Designing an antibody Fv against the UPF0270 protein IL0325

The target is IL0325, a small protein of the UPF0270 family from Idiomarina loihiensis. Its sequence is: MIIPWQEIDQETLNNLMESIVLREGTDYGSQELSFETKVEQLKQRLKSGEAVIVYSELHESVDVVNKDSVTGNEPDGQ

The site joins the target's N-terminus to a later strand, the loop after it and a helix near the C-terminus. The starting binder is this Fv: VH: QITLKESGPTLVKPTQTLTLTCTFSGFKHVPPLTGVSWIRQPPGKALEWLALIWARGIIQNNPSLKSRLTVTKDTSKNQVVLTMTNMDPVDTATYYCARTELKLGRYYWGQGTLVTVSS VL: DIQMTQSPSSLSTSVGDRVTITCRASQGVSIFLAWYQQKPGKAPKLLIYEASNLYSGVASRFSGSGSGTDFTFTISSLQPEDVATYFCQQNGYEYFTFGQGTKLEIK

This is the structural model for those sequences.
């Protein structure tokens, strides 16, 4: 289920975003962004609505996904 | 045992404002990731989602009805209130409230209340 | 708005038969689709969440499948108590949309 990111308290939201950046932290050598910059970019994507929070009742877990991957409108190369 | 009950007028006149209250009982605290929706169903027709209010106060509205809807909550009274302006006979429906406790995987519906809009 | 279209609108079949109902979304909703059962004069009951997962206490003869835009709901062996209207509902957006319903009857 998609849930509003504002429904998550700030500390939990920060920890979630940090964990996602670390999980995706096998960075491609062509982009030398700091951890803090990647976290801030993820925050901006949530605030803009480009990314959304997804809650899975089956797994009792939250994830951050590109909004277009839910809608089937995902741009090529993203 | 959580129960939900819708209360408010069963008859309103065209152009009047409808106010419905959903009252929750049988719990101590609102779990995280809990939402309360209002849904309506005209007699013999499909369900139509109206609005959702989350435990932290974030509101989502049906885009086609957004200008007519207000949803508020009073946590101290265990109530969620729907206000719908400028009622019309086409708004005649059974109105349900529903509570979703996502983290607990629990879904509750009220029994519904029929609201008739006529002169 | 995302529209949810169910097929068929009504269905009449026999006890023990397999029942299949489809739901099509006008835009992708990933796996964020639920199936509800509603009996006359009652509130809907959740049967299936996240396209394919049985809700707690729901009989195993009910199942769901699909993702994206095309979803299927199945009753493997129809029972007399399954006479109801069935609705799909998307929750993959910031608003929710129900299908128009499928009325299921027993011959």
């Amino acid at each position: 289920m998609i849930i509003p990111w504002q429904e998550i308290d700030q500390e939990t939201l920060n920890n979630l975003m940090e964990s996602i950046v670390l999980r995706e932290g096998t960075d491609y050598g062509s982009q030398e962004l700091s951890f803090e910059t990647k976290v801030e970019q993820l925050k901006q994507r949530l605030k803009s609505g480009e990314a959304v929070i997804v809650y899975s009742e089956l797994h009792e877990s939250v994830d951050v996904v590109n909004k277009d991957s839910v809608t089937g409108n995902e741009p090529d190369g993203q | 045992q959580i129960t939900l009950k819708e209360s408010g007028p069963t008859l309103v006149k065209p152009t009047q404002t409808l106010t419905l209250t959903c009252t929750f009982s049988g719990f101590k605290h609102v779990p995280p990731l809990t939402g309360v929706s209002w849904i309506r169903q005209p007699p013999g027709k499909a369900l139509e989602w109206l609005a959702l209010i989350w435990a932290r106060g974030i509101i989502q509205n049906n885009p086609s009805l957004k200008s007519r809807l207000t949803v508020t909550k009073d946590t101290s009274k265990n109530q969620v209130v729907l206000t719908m302006t400028n009622m019309d006979p086409v708004d005649t429906a059974t109105y349900y409230c529903a509570r979703t406790e996502l983290k607990l995987g629990r879904y509750y519906w009220g029994q519904g209340t029929l609201v008739t809009v006529s002169s | 708005d995302i529209q949810m279209t169910q097929s068929p609108s009504s269905l009449s079949t026999s006890v023990g038969d397999r029942v299949t109902i489809t739901c099509r979304a006008s835009q992708g909703v990933s796996i964020f689709l639920a199936w509800y059962q509603q009996k006359p004069g009652k509130a809907p009951k959740l049967l299936i969440y996240e396209a394919s997962n049985l809700y707690s206490g729901v009989a195993s003869r009910f199942s769901g499948s699909g993702s994206g835009t095309d979803f299927t709901f199945t009753i493997s062996s129809l029972q007399p108590e399954d006479v109801a209207t069935y609705f799909c509902q998307q929750n993959g957006y910031e608003y929710f949309t129900f299908g128009q319903g499928t009325k299921l009857e027993i011959k």

Numbering runs sequentially along each chain rather than by an antibody scheme. Binder residues are marked heavy or light, and unmarked residues belong to the target. All structures and binding effects here are computed, not measured, and may be mistaken.

At the start, heavy CDR-H2 lies along the stretch from M1 to D9, heavy CDR-H3 and light CDR-L2 gather around Y55 to L58, and light CDR-L1 and CDR-L3 reach V70 and T71. Each variant is made from, and compared with, the best design so far, called the working design.

The first variant combines heavy W54→K and heavy R56→N in CDR-H2. The tryptophan rests against M1, I3, P4 and E7, while the arginine touches E7 and D9 and makes a backbone hydrogen bond to E7. Swapped into the working design, the pair severely impairs predicted binding. No reliable bound structure emerges. A flexible, charged lysine is probably a poor replacement for a broad ring, but either substitution could be responsible.

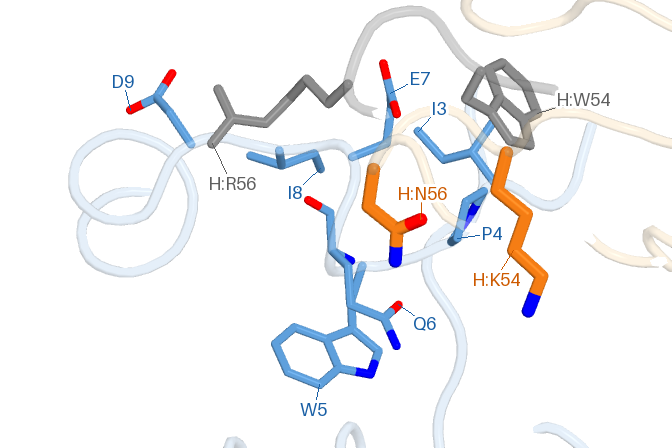
Heavy W54→K and R56→N are overlaid on the earlier pose near I3, P4, E7 and D9, with old side chains gray, new ones orange and target residues blue. Each close-up shows one of several predicted models, with close polar atoms joined by dashes; some don't hold up in repeat predictions, and the text doesn't count them.

Next, heavy L33→V shortens a CDR-H1 leucine that contacts I3 and Y55, and heavy W54→Y puts a smaller ring against the N-terminal stretch. With both in place, predicted binding is far weaker than for the working design. The binder cannot be placed with confidence. Both substitutions are conservative, which suggests that exact size and shape matter at one or both positions.

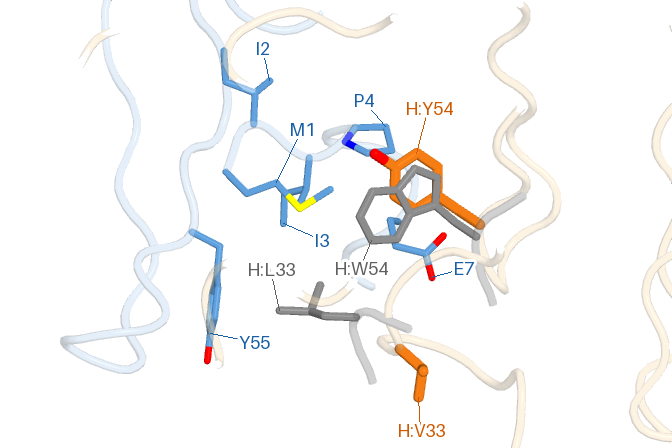
Heavy L33→V and W54→Y are overlaid on the earlier pose beside M1, I3, P4 and Y55.

Heavy I58→T replaces a CDR-H2 isoleucine lying against P4 and Q6. It is a predicted gain for binding and is carried forward. Threonine keeps the P4 contact and hydrogen-bonds to E7 through both backbone and side chain. Heavy R56 and light Y93 also gain hydrogen bonds, to the backbones of Q6 and T71 respectively. The likely advantage is a branched side chain that still covers the proline while offering the glutamate a hydroxyl.

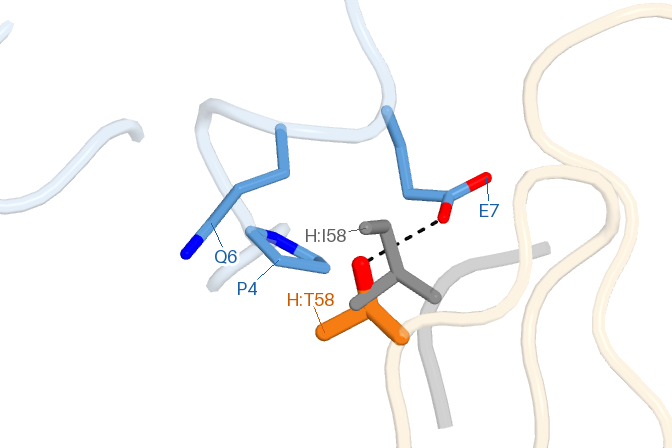
Heavy I58→T is shown with P4, Q6 and E7.

Heavy G57→R adds a long side chain where glycine makes a backbone hydrogen bond to E7. The substitution does not appreciably alter modelled binding and is not kept. Arginine only grazes E7, and heavy R56 loses its bond to Q6. The contacts do not explain why these losses cost so little.

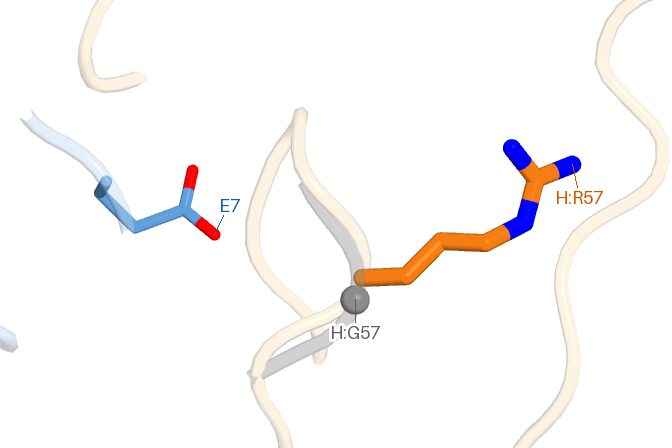
Heavy G57→R is shown beside E7.

Heavy H29→R comes with heavy A55→S. The CDR-H1 histidine has no lasting target contact, and the CDR-H2 alanine bonds to E7 through its backbone. With these in place, predicted binding is about the same, so the working design stands. The arginine also stays off the target, serine adds a side-chain hydrogen bond to E7, and light S30 meets V70. Perhaps E7 already has enough partners that another adds little.

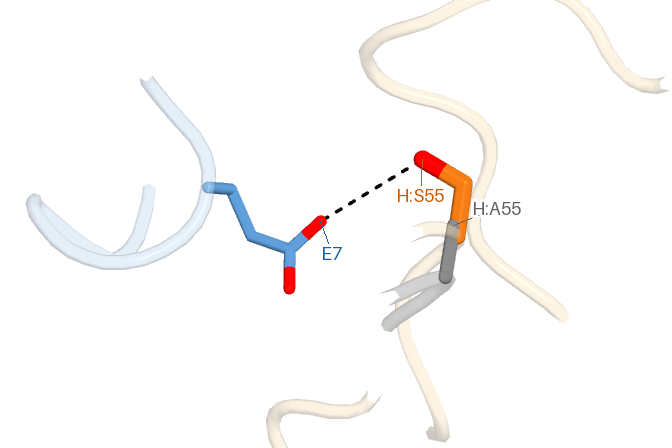
Heavy A55→S appears next to E7.

Heavy W54→N replaces the ring covering M1, I3, P4 and E7, while light G92→M enlarges a CDR-L3 glycine that brushes I2 and V70. The pair is a large predicted loss for binding and gives no dependable model of the complex. Asparagine probably cannot supply the lost nonpolar surface, though the new methionine might also crowd its loop.

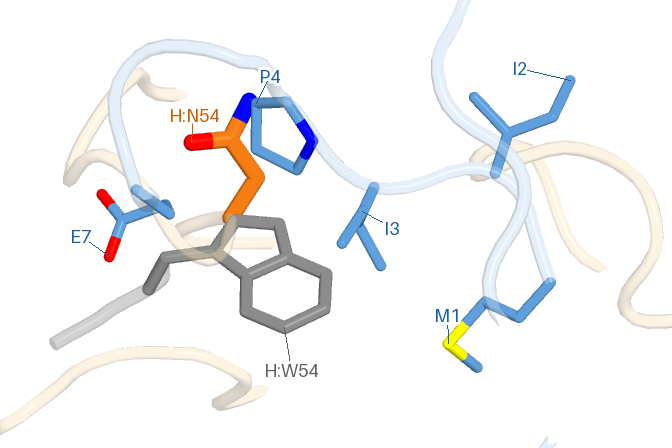
Heavy W54→N is overlaid on the earlier pose near M1, I3, P4 and E7.

Heavy A55→R and heavy K103→R change the alanine whose backbone bonds to E7 and a CDR-H3 lysine lying against Y55. Swapped into the working design, they leave predicted binding essentially unchanged and are not adopted. Both contacts persist, plausibly because a backbone bond needs no particular side chain and arginine can lie along a ring much as lysine does.

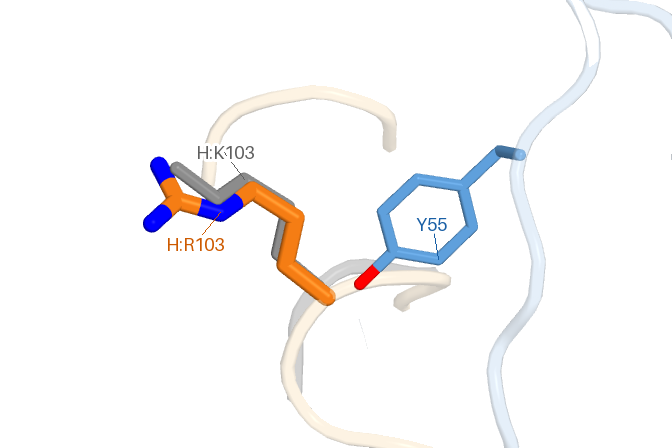
Heavy K103→R is shown with Y55.

Heavy L33→H puts a polar ring in place of the leucine touching I3 and Y55. With histidine there, computed binding is far weaker, and no convincing bound arrangement is found. This substitution comes alone, so the position itself matters. The patch seems to need leucine's nonpolar character, its shape, or both.

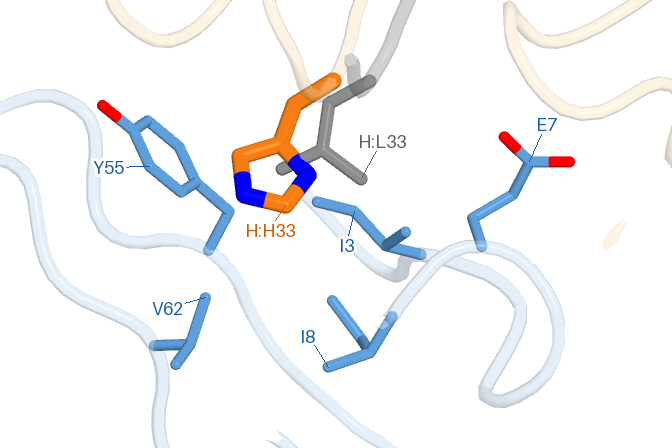
Heavy L33→H is shown among I3, I8, Y55 and V62.

Heavy G105→T in CDR-H3 accompanies light Y93→H in CDR-L3. The glycine hardly reaches E57, while the tyrosine rests on T71 and hydrogen-bonds to its backbone. Together they are a predicted gain for binding, and both enter the working design. Threonine now sits against E57, histidine keeps the T71 contact without the bond, and light E94 meets I2, although heavy R56 loses its bond to Q6. Added packing may outweigh the lost bonds, but neither substitution can be credited alone.

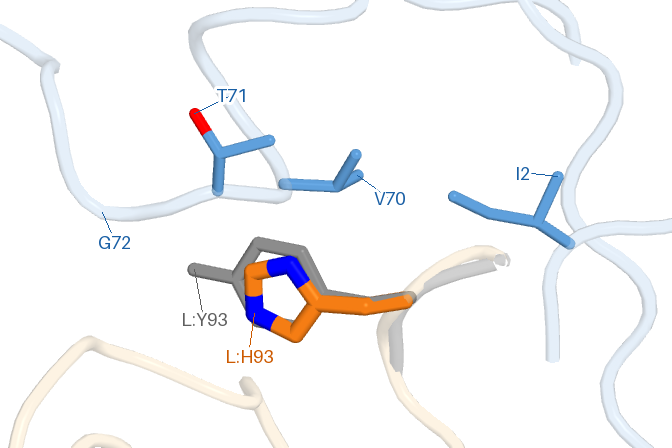
Light Y93→H is shown with I2, V70, T71 and G72.

Heavy L33→D exchanges the leucine beside I3 and Y55 for an acid. The change sharply impairs predicted binding. Aspartate makes no stable contact, and although heavy L102 picks up I3, CDR-H3 loosens around E57: heavy L102 and T105 lose contact with it, and heavy Y107 loses its hydrogen bond. A carboxylate is costly to bury against nonpolar groups, and the disturbance appears to spread to the neighboring loop.

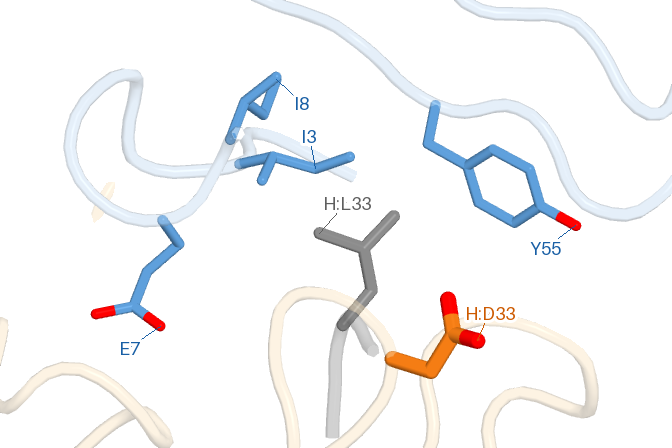
Heavy L33→D is shown with I3, E7, I8 and Y55.

Heavy G57→P alters the glycine whose backbone bonds to E7. With proline in place, binding is expected to be weaker than for the working design. Proline scarcely touches E7, though heavy R56 gains a bond to the E7 backbone. Arginine at heavy position 57 also gave up glycine's bond, without a penalty, so proline's restriction of the loop's shape is the likelier cause.

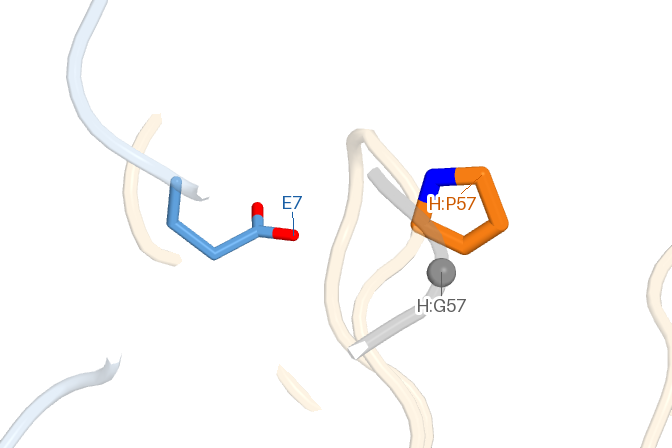
Heavy G57→P appears beside E7.

Heavy L102→R changes a CDR-H3 leucine nestled among M1, Y55 and E57, and light Q27→S changes a CDR-L1 glutamine that skims T71. The combination is a large loss for modelled binding. Arginine only brushes Y55 and E60, and serine stays peripheral, near T71 and N73. Light F32 gains V70, but heavy W54 loses M1 and heavy Y107 lets go of E57. A charge in the leucine's snug position is the more plausible cause, though it is not tested alone.

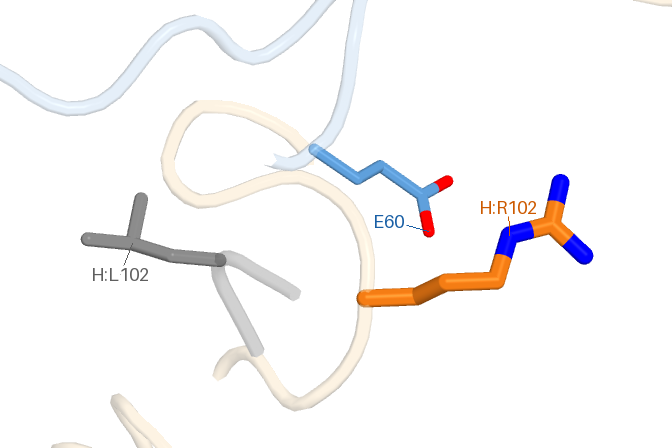
Heavy L102→R is shown near E60, with the earlier binder overlaid on the new pose.

Heavy T58→Y is paired with light N53→W. The threonine touches P4 and hydrogen-bonds to E7, and the CDR-L2 asparagine contacts L58. Swapped in together, they greatly impair predicted binding. Tyrosine lies against P4, Q6 and E7 and keeps the backbone bond, but the side-chain bond is gone. Tryptophan still meets L58, while light E94 loses its I2 contact and a salt bridge to K67. Either bulky ring may be shifting the binder on the target.

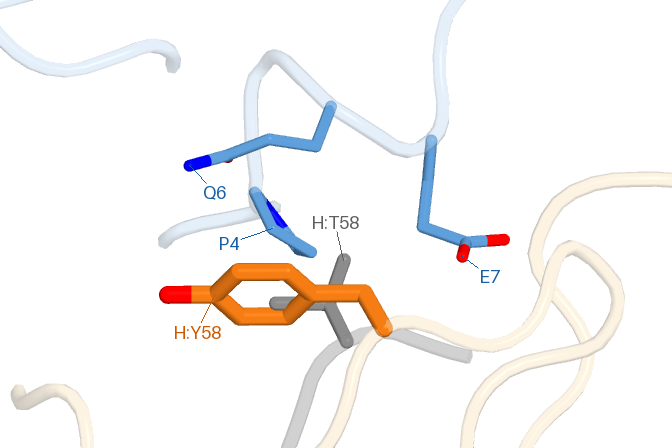
Heavy T58→Y is shown with P4, Q6 and E7.

Heavy K103→Y and heavy Y107→F both fall in CDR-H3. Here the lysine touches Y55 only lightly, while heavy Y107 rests against E57 and hydrogen-bonds to it. With both substitutions in place, predicted binding is far weaker, and the bound arrangement is uncertain. Phenylalanine lacks the hydroxyl that bonds to E57, a reasonable explanation, but the new ring at heavy position 103 could also interfere.

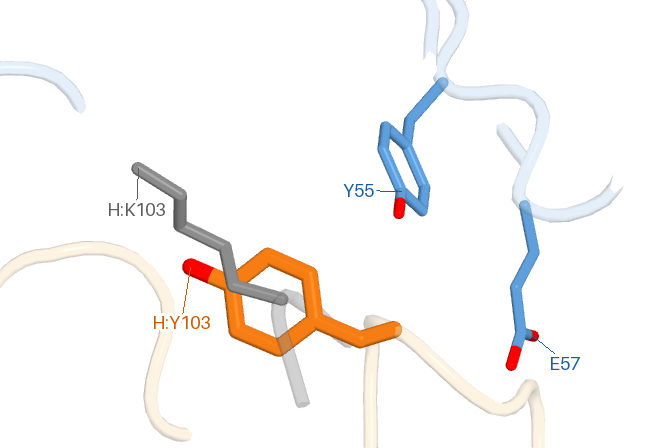
Heavy K103→Y is shown with Y55 and E57.

Heavy G35→F arrives with heavy A55→R. The CDR-H1 glycine has no consistent target contact, and the alanine makes its backbone bond to E7. The pair is a predicted gain for binding, and both are carried forward. Phenylalanine reaches M1 and arginine keeps the backbone bond, while heavy L33 loses I3. The ring probably fills space beside the nonpolar methionine. The earlier neutral variant containing heavy A55→R fits that reading, although neither substitution is isolated.

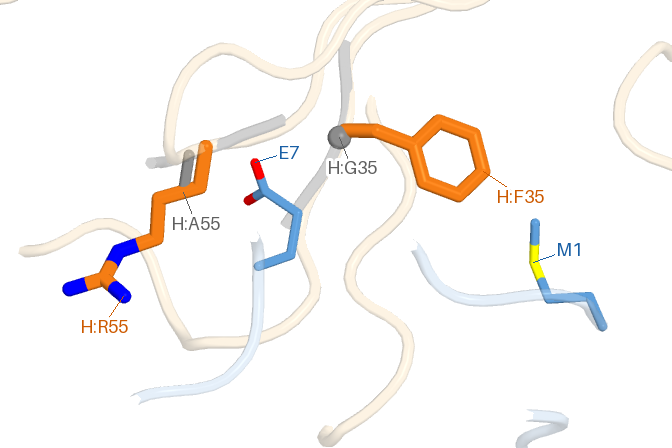
Heavy G35→F and A55→R are shown with M1 and E7.

Heavy W54→K now comes with light F32→W. The original tryptophan covers M1, I3, P4 and E7, and the CDR-L1 phenylalanine touches M1 and V54. In the working design, these changes severely impair computed binding, leaving no trustworthy pose. Both disturb the aromatic surroundings of M1. Every variant lacking heavy W54 fares this way, which points to that residue, though each carries a second substitution.

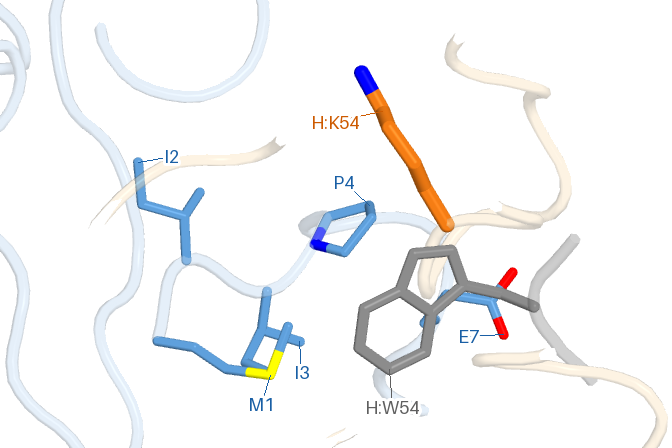
Heavy W54→K is overlaid on the earlier pose beside M1, I3, P4 and E7.

Light N91→T replaces a CDR-L3 asparagine at the fringe of M1. With threonine in place, predicted binding is about the same, and the substitution is not kept. Threonine settles against M1 while heavy W54 loses it, so one contact may simply be traded for another.

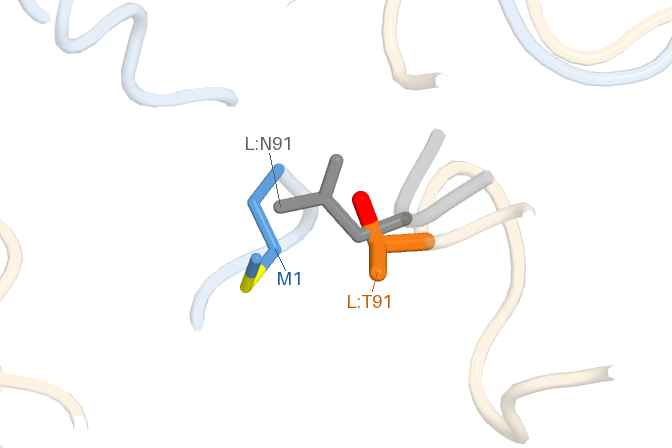
Light N91→T is shown beside M1.

Heavy Q60→N shortens a CDR-H2 glutamine that just reaches P4. It is predicted to be binding-neutral, and the working design stays. Asparagine makes no persistent contact, light N91 gains M1 and heavy W54 loses it. The glutamine probably contributes little to begin with.

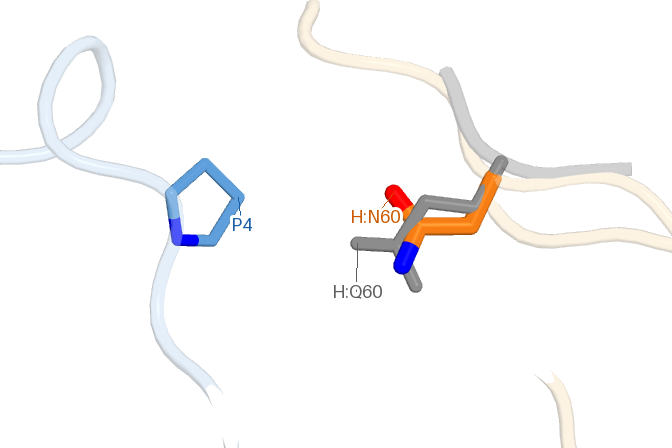
Heavy Q60→N is shown with P4.

The best design overall carries heavy G35→F, A55→R, I58→T and G105→T, together with light Y93→H. Its interface is modelled with confidence, and it is predicted to bind far better than the start. Its sequence is: VH: QITLKESGPTLVKPTQTLTLTCTFSGFKHVPPLTFVSWIRQPPGKALEWLALIWRRGTIQNNPSLKSRLTVTKDTSKNQVVLTMTNMDPVDTATYYCARTELKLTRYYWGQGTLVTVSS VL: DIQMTQSPSSLSTSVGDRVTITCRASQGVSIFLAWYQQKPGKAPKLLIYEASNLYSGVASRFSGSGSGTDFTFTISSLQPEDVATYFCQQNGHEYFTFGQGTKLEIK

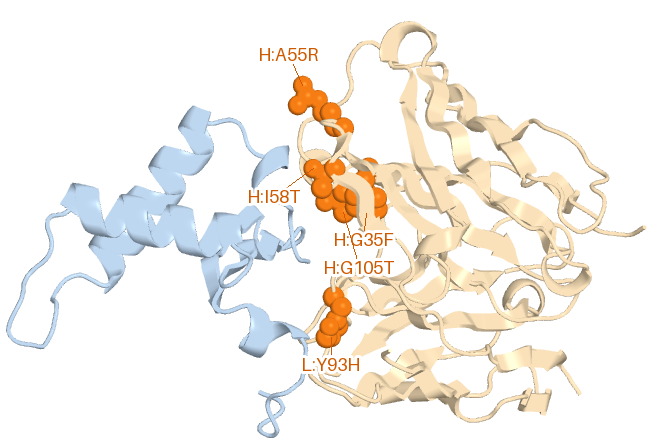
The final complex has the target in pale blue and the binder in pale orange, with side chains that differ from the start as orange spheres.

The predictions favor a nonpolar, largely aromatic enclosure for M1, built from heavy F35, W54 and L102 and light F32 and F96, with the leucine at heavy position 33 against Y55. They also favor hydrogen bonds to two glutamates. E7 takes them from the backbone of heavy residues 55 to 58 and from the small hydroxyl side chain of heavy T58. E57 takes one from heavy Y107, with heavy T105 packed alongside. Around these, light E50 bonds to S56 and the following backbone, light H93 rests on T71, and light E94 pairs with K67.

The predictions argue most directly against histidine or an acid at heavy position 33 and proline at heavy position 57. Paired substitutions also caution against replacing heavy W54, charging heavy position 102, removing the hydroxyl of heavy Y107, or putting large rings at heavy position 58 and light position 53. Extra arginines near E7 show no clear predicted benefit of their own, so this acidic site appears to reward close fit and well-placed hydrogen bonds more than added positive charge.